Revising a minibinder against a TipAS antibiotic-recognition domain

The starting design is a 74-residue minibinder that lays two helices against its target, a bacterial TipAS antibiotic-recognition domain-containing protein.

Target sequence: MEKAGIFEGFTPEEEEYYSKEAERLYDPETVRESNRKWKSYRAIEQKRILAEGKAVYLDMIAAMPKGAGSPEVQAIVGRWRANMSHFWTPRLEQLVPLAENYGADPRFKSNFDAMSPGLAEFMGESVRIYVEKLKG

Starting binder sequence: SLEEIKKQLIIVRKLEQIADQKLQEVKKEKEELDDDDDDDEEDLELAIFYLMYQLAMFSLIAKELEEEYEKLSQ

The two are predicted to dock like this:
């Protein structure tokens, strides 16, 4: 079923209105905190944080032969989670769905496949193991 | 309430659409760069990573709201 009808016809004024509503209506602390935290960084810090985000995926590609459960891969998942916290801090139960969406959603999968075939699925597997270990 | 979840879903899907549109614009900008524009390319790559984080967040929240809506509507 097509969902585009809900969003069609939005003007720039409506977009601003709904952006403010998003900050107020659903989990406004999460949305507000991520925007404020990110905006509080100086430009040089923002660039460094984003560069670490890219490095996480490059290191993950190099570590794929070692396996999703390896100590090396699991440490890189920890870096992935820490890097994301500069933008948004997912709840523990959100980590696996977030990472699995990398392989399930073509918008993300195409970007990951361009870096290395199979990376998106490997991220999902690696995060599942990471979360299992944290839950004990 | 179902009405409140629907309002939130409309909002987050709009934010997702906006983030996705900006991501496509930045990718196109990157593709149009000369090979000699290394500094600009790095800035666009970093913008792509930022927009991907935003898109992933909005997409996940929207899916959570859709699941909650389905549960409450049964």

The binder's second helix makes most of the contact. Its F49, Y50, M52, Y53, M57 and L60 meet a surface rich in aromatic rings, including target W38, Y57, F87, W88 and F108. On either side, binder D43, E45 and E64 form salt bridges with target K47, K54 and R91, respectively. The first helix lies along target E15 to Y26 and also reaches target R107.

All structures here are predicted, and each change in binding reflects a model's judgment of the interface, not a measurement. Each round starts from the best design so far.

Round 1 makes the replacement L46W in the second helix, and computed binding goes down. The leucine rests against target K47 and L50, whereas the tryptophan meets target W38, L50 and F87. The binder shifts, and its first helix picks up contacts. Binder Y50 uses that same patch in the starting design, so the large ring may be crowding an occupied space. L46 stays.

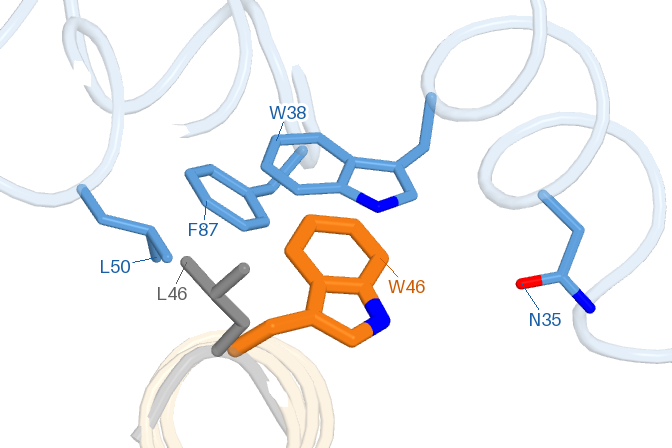
L46W near target N35, W38, L50 and F87, with the old binder laid onto the new pose, the old side chain gray, the new one orange and target residues blue. These views use one predicted model apiece and draw its polar contacts as dashes; a bond that most other predictions lack is treated as absent in the text.

Round 2 tries E64H, which comes out behind in the prediction. The glutamate forms a salt bridge with target R91 and both touches and hydrogen-bonds to target Q94. The shorter, mostly uncharged histidine holds no lasting contact, and binder L60 loses target L98. This end of the helix probably suffers from losing its hold, so E64 is retained.

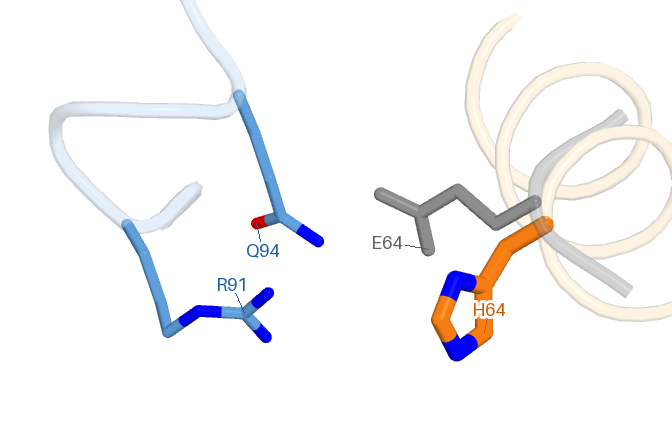
E64H with target R91 and Q94.

With E45D in round 3, computed binding is essentially unchanged. Aspartate is a carbon shorter than glutamate but still forms the salt bridge with target K54, whose long, flexible side chain can presumably adjust. The design keeps E45.

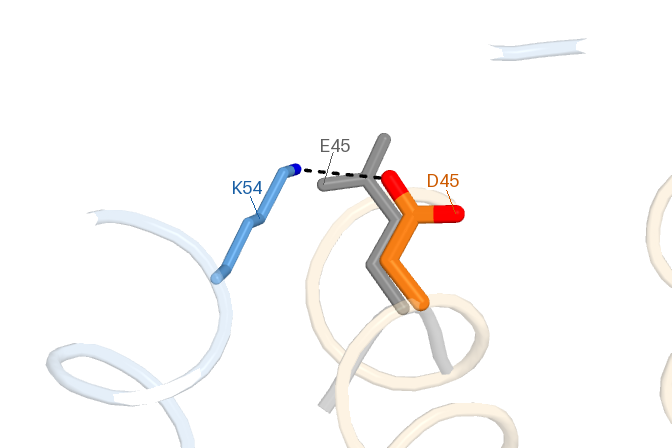
E45D with target K54.

Round 4 combines D20S and Q54R, and computed binding goes up sharply. In the first helix, serine gives up the aspartate's salt bridge and only grazes target R107. In the second, the glutamine has no stable partner, while the longer arginine hydrogen-bonds to target N35. Binder K7 and K27 gain hydrogen bonds to target Y26 and S110, although binder L15 loses target A22 and binder S59 loses its bond to target N101. The arginine's reach is an attractive explanation, but neither replacement is tested alone. Both are carried forward.

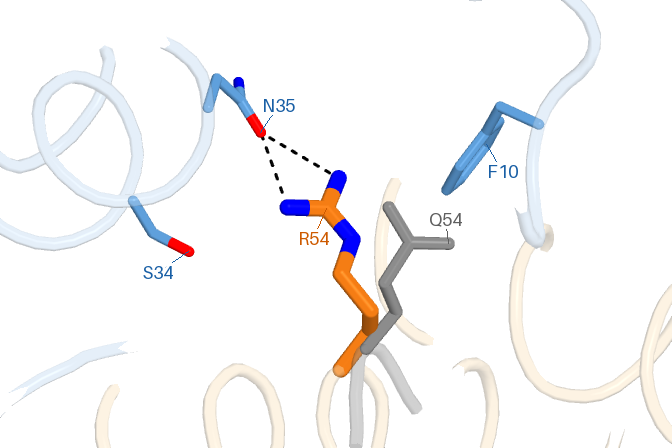
Q54R with target F10, S34 and N35.

In round 5, I11V and I61Y together give a poorer predicted binder. Valine keeps the isoleucine's contact with target Y26 and adds target A22. At binder position 61, isoleucine lies against target P28 and T30, while tyrosine hydrogen-bonds to T30 but leaves P28. Binder M57 also loses target T30. The bulky ring may fit poorly here, though the two effects cannot be separated. Neither is kept.

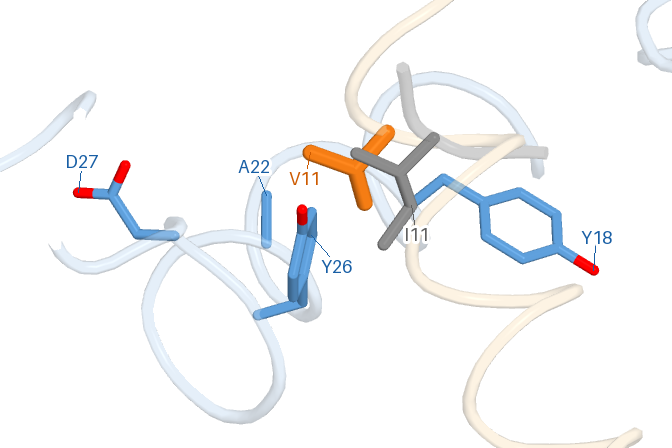
I11V with target Y18, A22, Y26 and D27.

Round 6 pairs Y53M with M57N, both in the middle of the second helix, and computed binding falls. The tyrosine touches target L50 and F87 and hydrogen-bonds to target N83, whereas its methionine replacement touches target M84 and F87. At binder position 57, asparagine keeps target W88 but not T30 or S34, and the hydrogen bonds from binder K7 and K27 disappear. A short polar group beside a tryptophan could be the cost, but either replacement may contribute. Both are discarded.

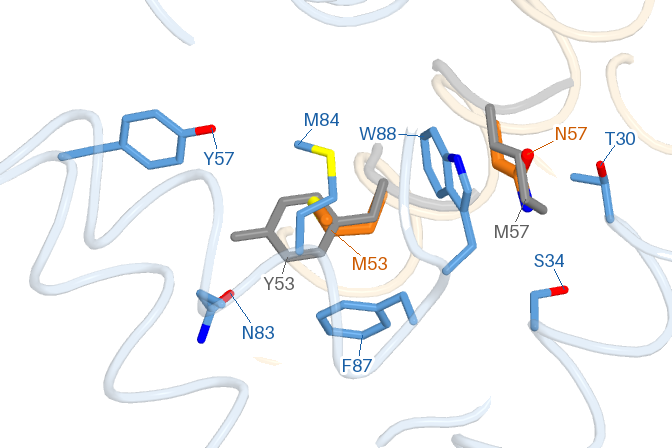
Y53M and M57N with target T30, S34, Y57, N83, M84, F87 and W88.

Round 7 tests Y53V alone, and it comes out ahead in the prediction. Valine keeps only target F87, giving up target L50 and the hydrogen bond to N83. Nearby, binder L46 gains target A51 and binder F49 gains target L50 and G53, while contacts with target M115 and T30 are lost. A compact nonpolar side chain may let its neighbors settle more comfortably. This becomes the best design so far.

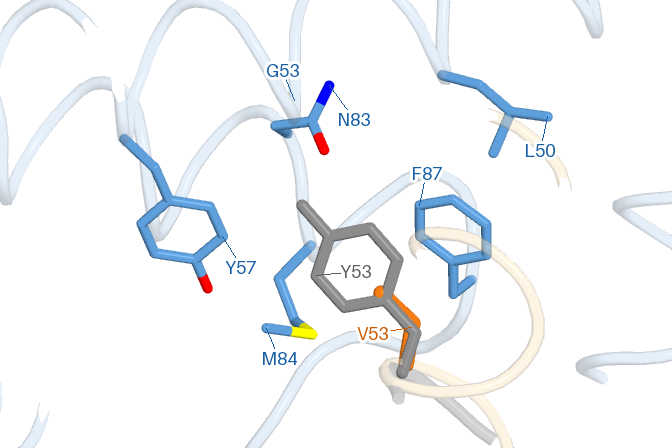
Y53V with target L50, G53, Y57, N83, M84 and F87.

Round 8 brings Y50H and E64L, and the pair comes out level in the prediction. Histidine meets target W38, L50 and F87, just as tyrosine does. Leucine loses the glutamate's salt bridge and hydrogen bond but still touches target Q94. The binder shifts, with its R54 bonding to target S34 instead of N35. The bridge to target R91 thus looks dispensable in this setting, and the histidine in round 2 may have suffered from losing Q94 as well. Neither replacement is adopted.

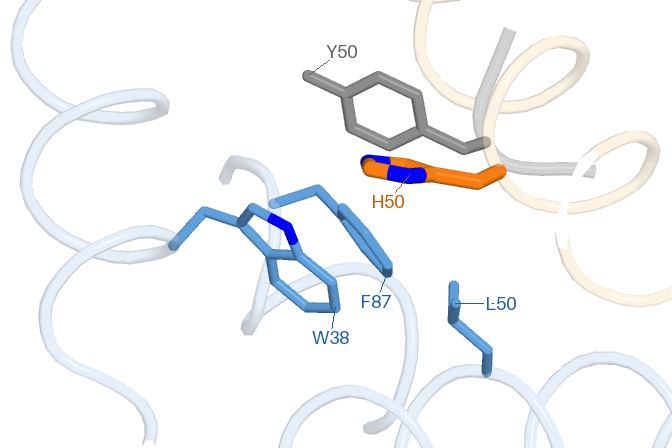
Y50H with target W38, L50 and F87.

L15M and L55R, in round 9, make a poorer predicted binder. As the pose moves, binder position 15 trades target S19 for V31. Arginine keeps the leucine's contacts with target R107 and F108 but puts a positive charge beside R107. Binder S20 gains a hydrogen bond to that residue, while binder E16 no longer rests against it and binder M52 loses target F108. Charge repulsion is a plausible cause, though it is not isolated. Both leucines stay.

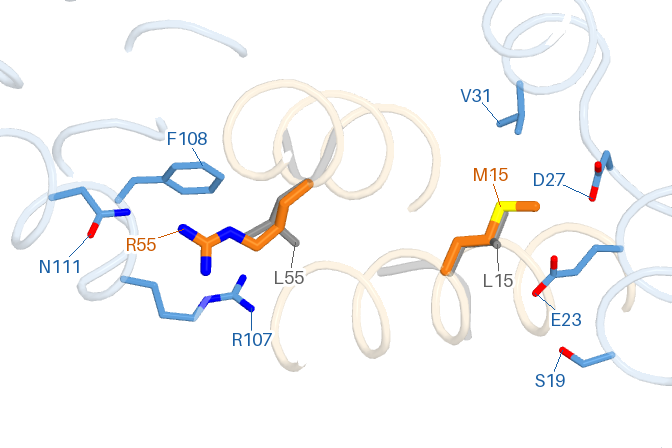
L55R and L15M with target S19, E23, D27, V31, R107, F108 and N111.

Round 10 tries E45F, with little effect on computed binding. The salt bridge to target K54 goes, but the ring lies against that lysine and reaches target M115. Nonpolar contact may make up for the lost charge pairing. E45 remains.

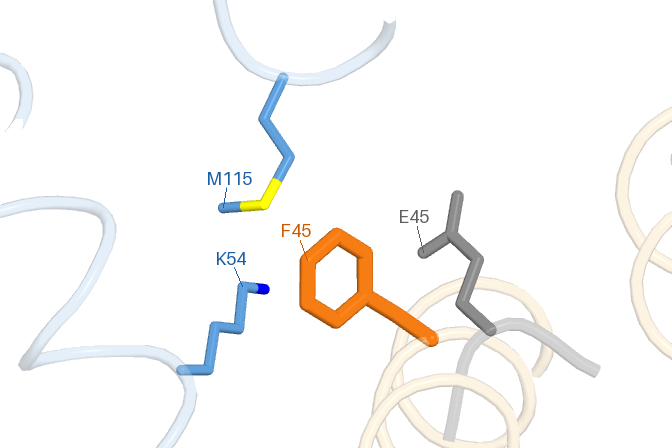
E45F with target K54 and M115.

M57L, in round 11, also leaves computed binding about where it was. Methionine touches target S34 and W88, and leucine only W88, which suggests that nonpolar contact with the tryptophan is the more useful part. The methionine stays.

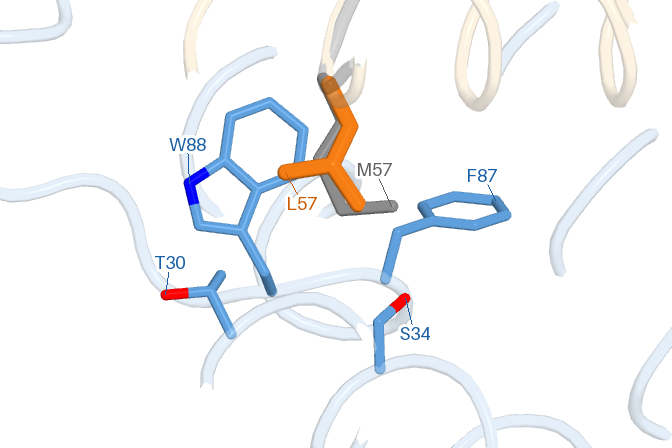
M57L with target T30, S34, F87 and W88.

In round 12, K27Q in the first helix is neither a better nor a poorer predicted binder. The lysine only brushes target S110 and N111, while glutamine hydrogen-bonds to N111. Such a bond may gain little over bonding to water, and the replacement is not kept.

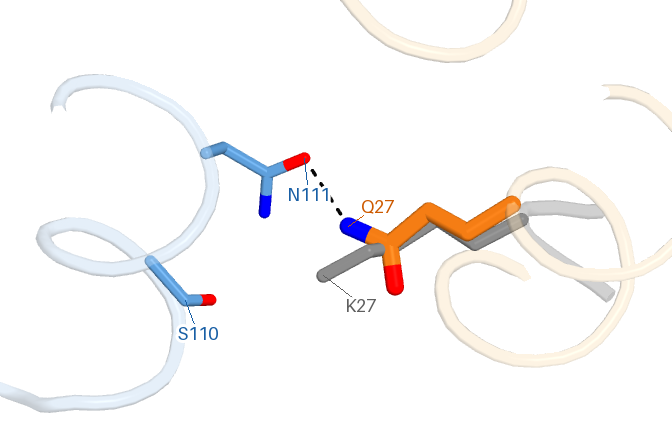
K27Q with target S110 and N111.

Round 13 combines I11S and F49I, and computed binding goes up. Serine leaves target A22 and keeps Y26, and its hydroxyl allows hydrogen bonds to target D27 and the backbone of E23 that isoleucine cannot make. At binder position 49, isoleucine keeps the phenylalanine's contacts with target G53 and Y57, drops L50 and F87, and adds K54. Binder L46 also gains target K54, while binder M52 loses target F108. The polar bonds, the smaller side chain or both could be responsible. The pair is carried forward.

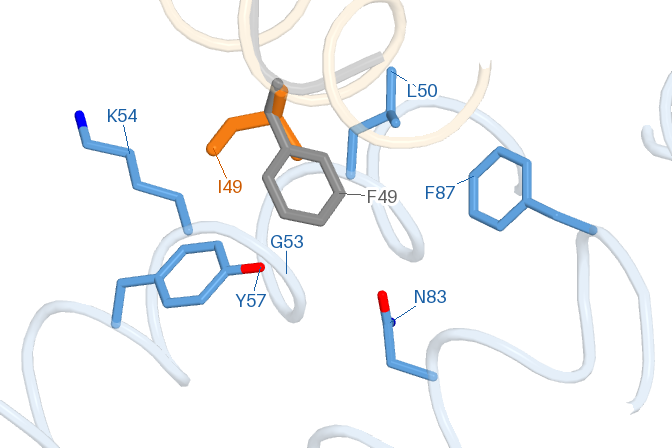
F49I with target L50, G53, K54, Y57, N83 and F87.

Round 14 makes M52L, and computed binding holds steady. Both side chains touch target N111, with methionine reaching target F112 and leucine F108. One aromatic partner seems as good as the other, and M52 stays.

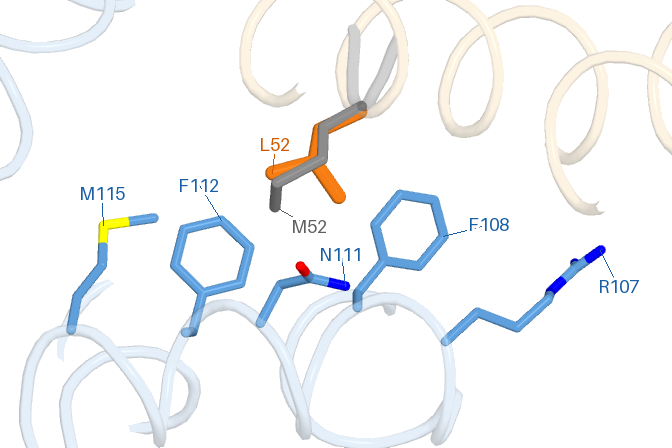
M52L with target R107, F108, N111, F112 and M115.

I61L, in round 15, comes out even in the prediction. Leucine keeps target T30 and loses P28, so losing P28 is unlikely to explain round 5 by itself. The isoleucine is retained.

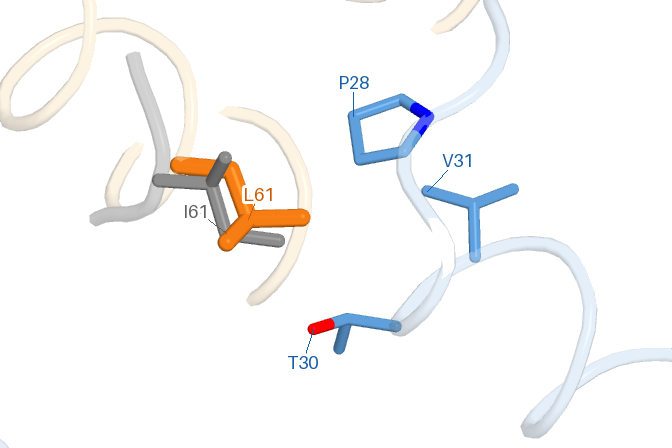
I61L with target P28, T30 and V31.

Round 16 joins M52L with A56G, and computed binding hardly moves. Leucine again swaps target F112 for F108. Glycine removes the methyl group that rests on target F108 and only skims it and L98, while binder S59 regains its hydrogen bond to target N101. Neither replacement is taken up.

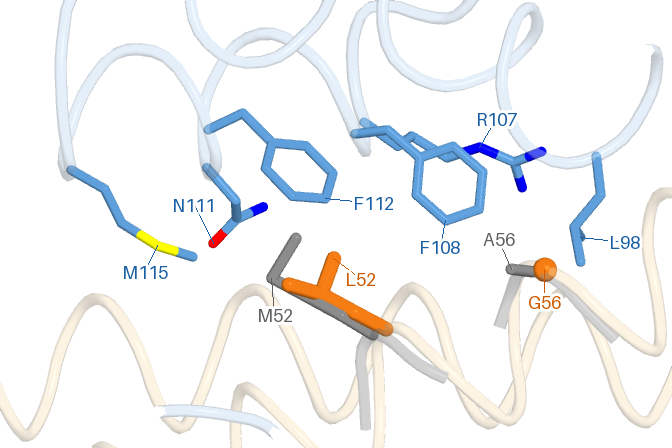
M52L and A56G with target L98, R107, F108, N111, F112 and M115.

Round 17 tests A56G by itself, with no real change in computed binding. Contact with target F108 again fades, so the methyl group appears to add little, even without leucine at binder position 52. Alanine, generally the better helix former, stays.

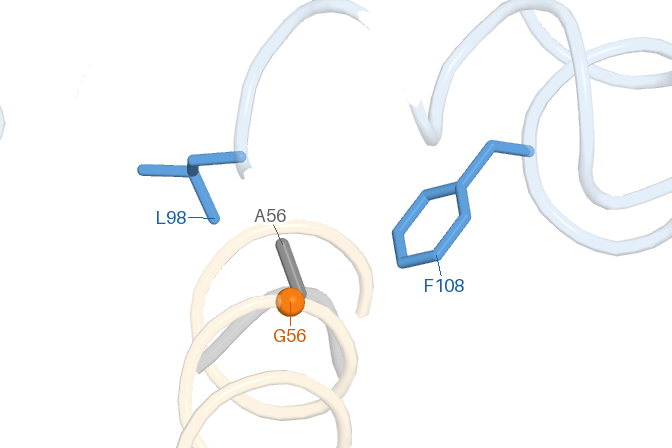
A56G with target L98 and F108.

In round 18, S11T gives an equally good predicted binder. Threonine touches target Y26 and D27 without the serine's hydrogen bonds, and binder Q8 gains target Y26. Either the added contact compensates or those bonds matter little. S11 is kept.

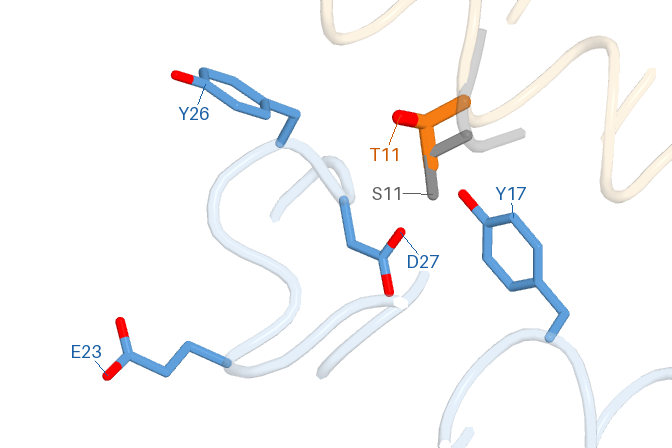
S11T with target Y17, E23, Y26 and D27.

The best design overall is the one from round 13, carrying I11S, D20S, F49I, Y53V and Q54R. It is a far better predicted binder than the starting design, and its interface is modelled with confidence.

Final binder sequence: SLEEIKKQLISVRKLEQIASQKLQEVKKEKEELDDDDDDDEEDLELAIIYLMVRLAMFSLIAKELEEEYEKLSQ

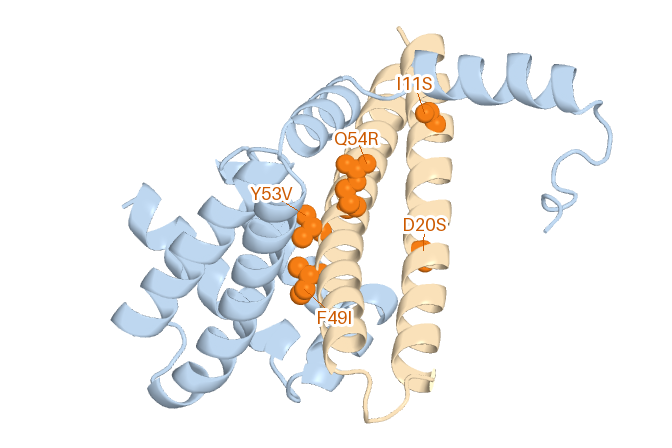
The whole final complex, with the target pale blue, the binder pale orange and the side chains that differ from the start as orange spheres.

Against this target, the predictions favor a second helix with a largely nonpolar face of moderate bulk. That means leucine at binder position 46 against target L50, isoleucine at 49 against target G53 and Y57, a ring at 50 beside target W38, and valine at 53 on target F87. Methionine or leucine serves at binder positions 52 and 57, facing target N111 and W88, as does isoleucine or leucine at 61 beside target T30.

Around that core, the favored design has arginine at binder position 54 reaching target N35, serine at 20, and serine or threonine at 11 by target Y26 and D27, although these gains come from paired replacements. Binder position 64 seems to need a side chain that stays in touch with target Q94, while 45 accepts either an acid or phenylalanine.

The predictions argue most directly against tryptophan at binder position 46 and histidine at 64, and for replacing the tyrosine at 53 with valine. More tentatively, since each is tested only in a pair, they discourage tyrosine at 61, asparagine at 57 and a positive charge at 55 beside target R107.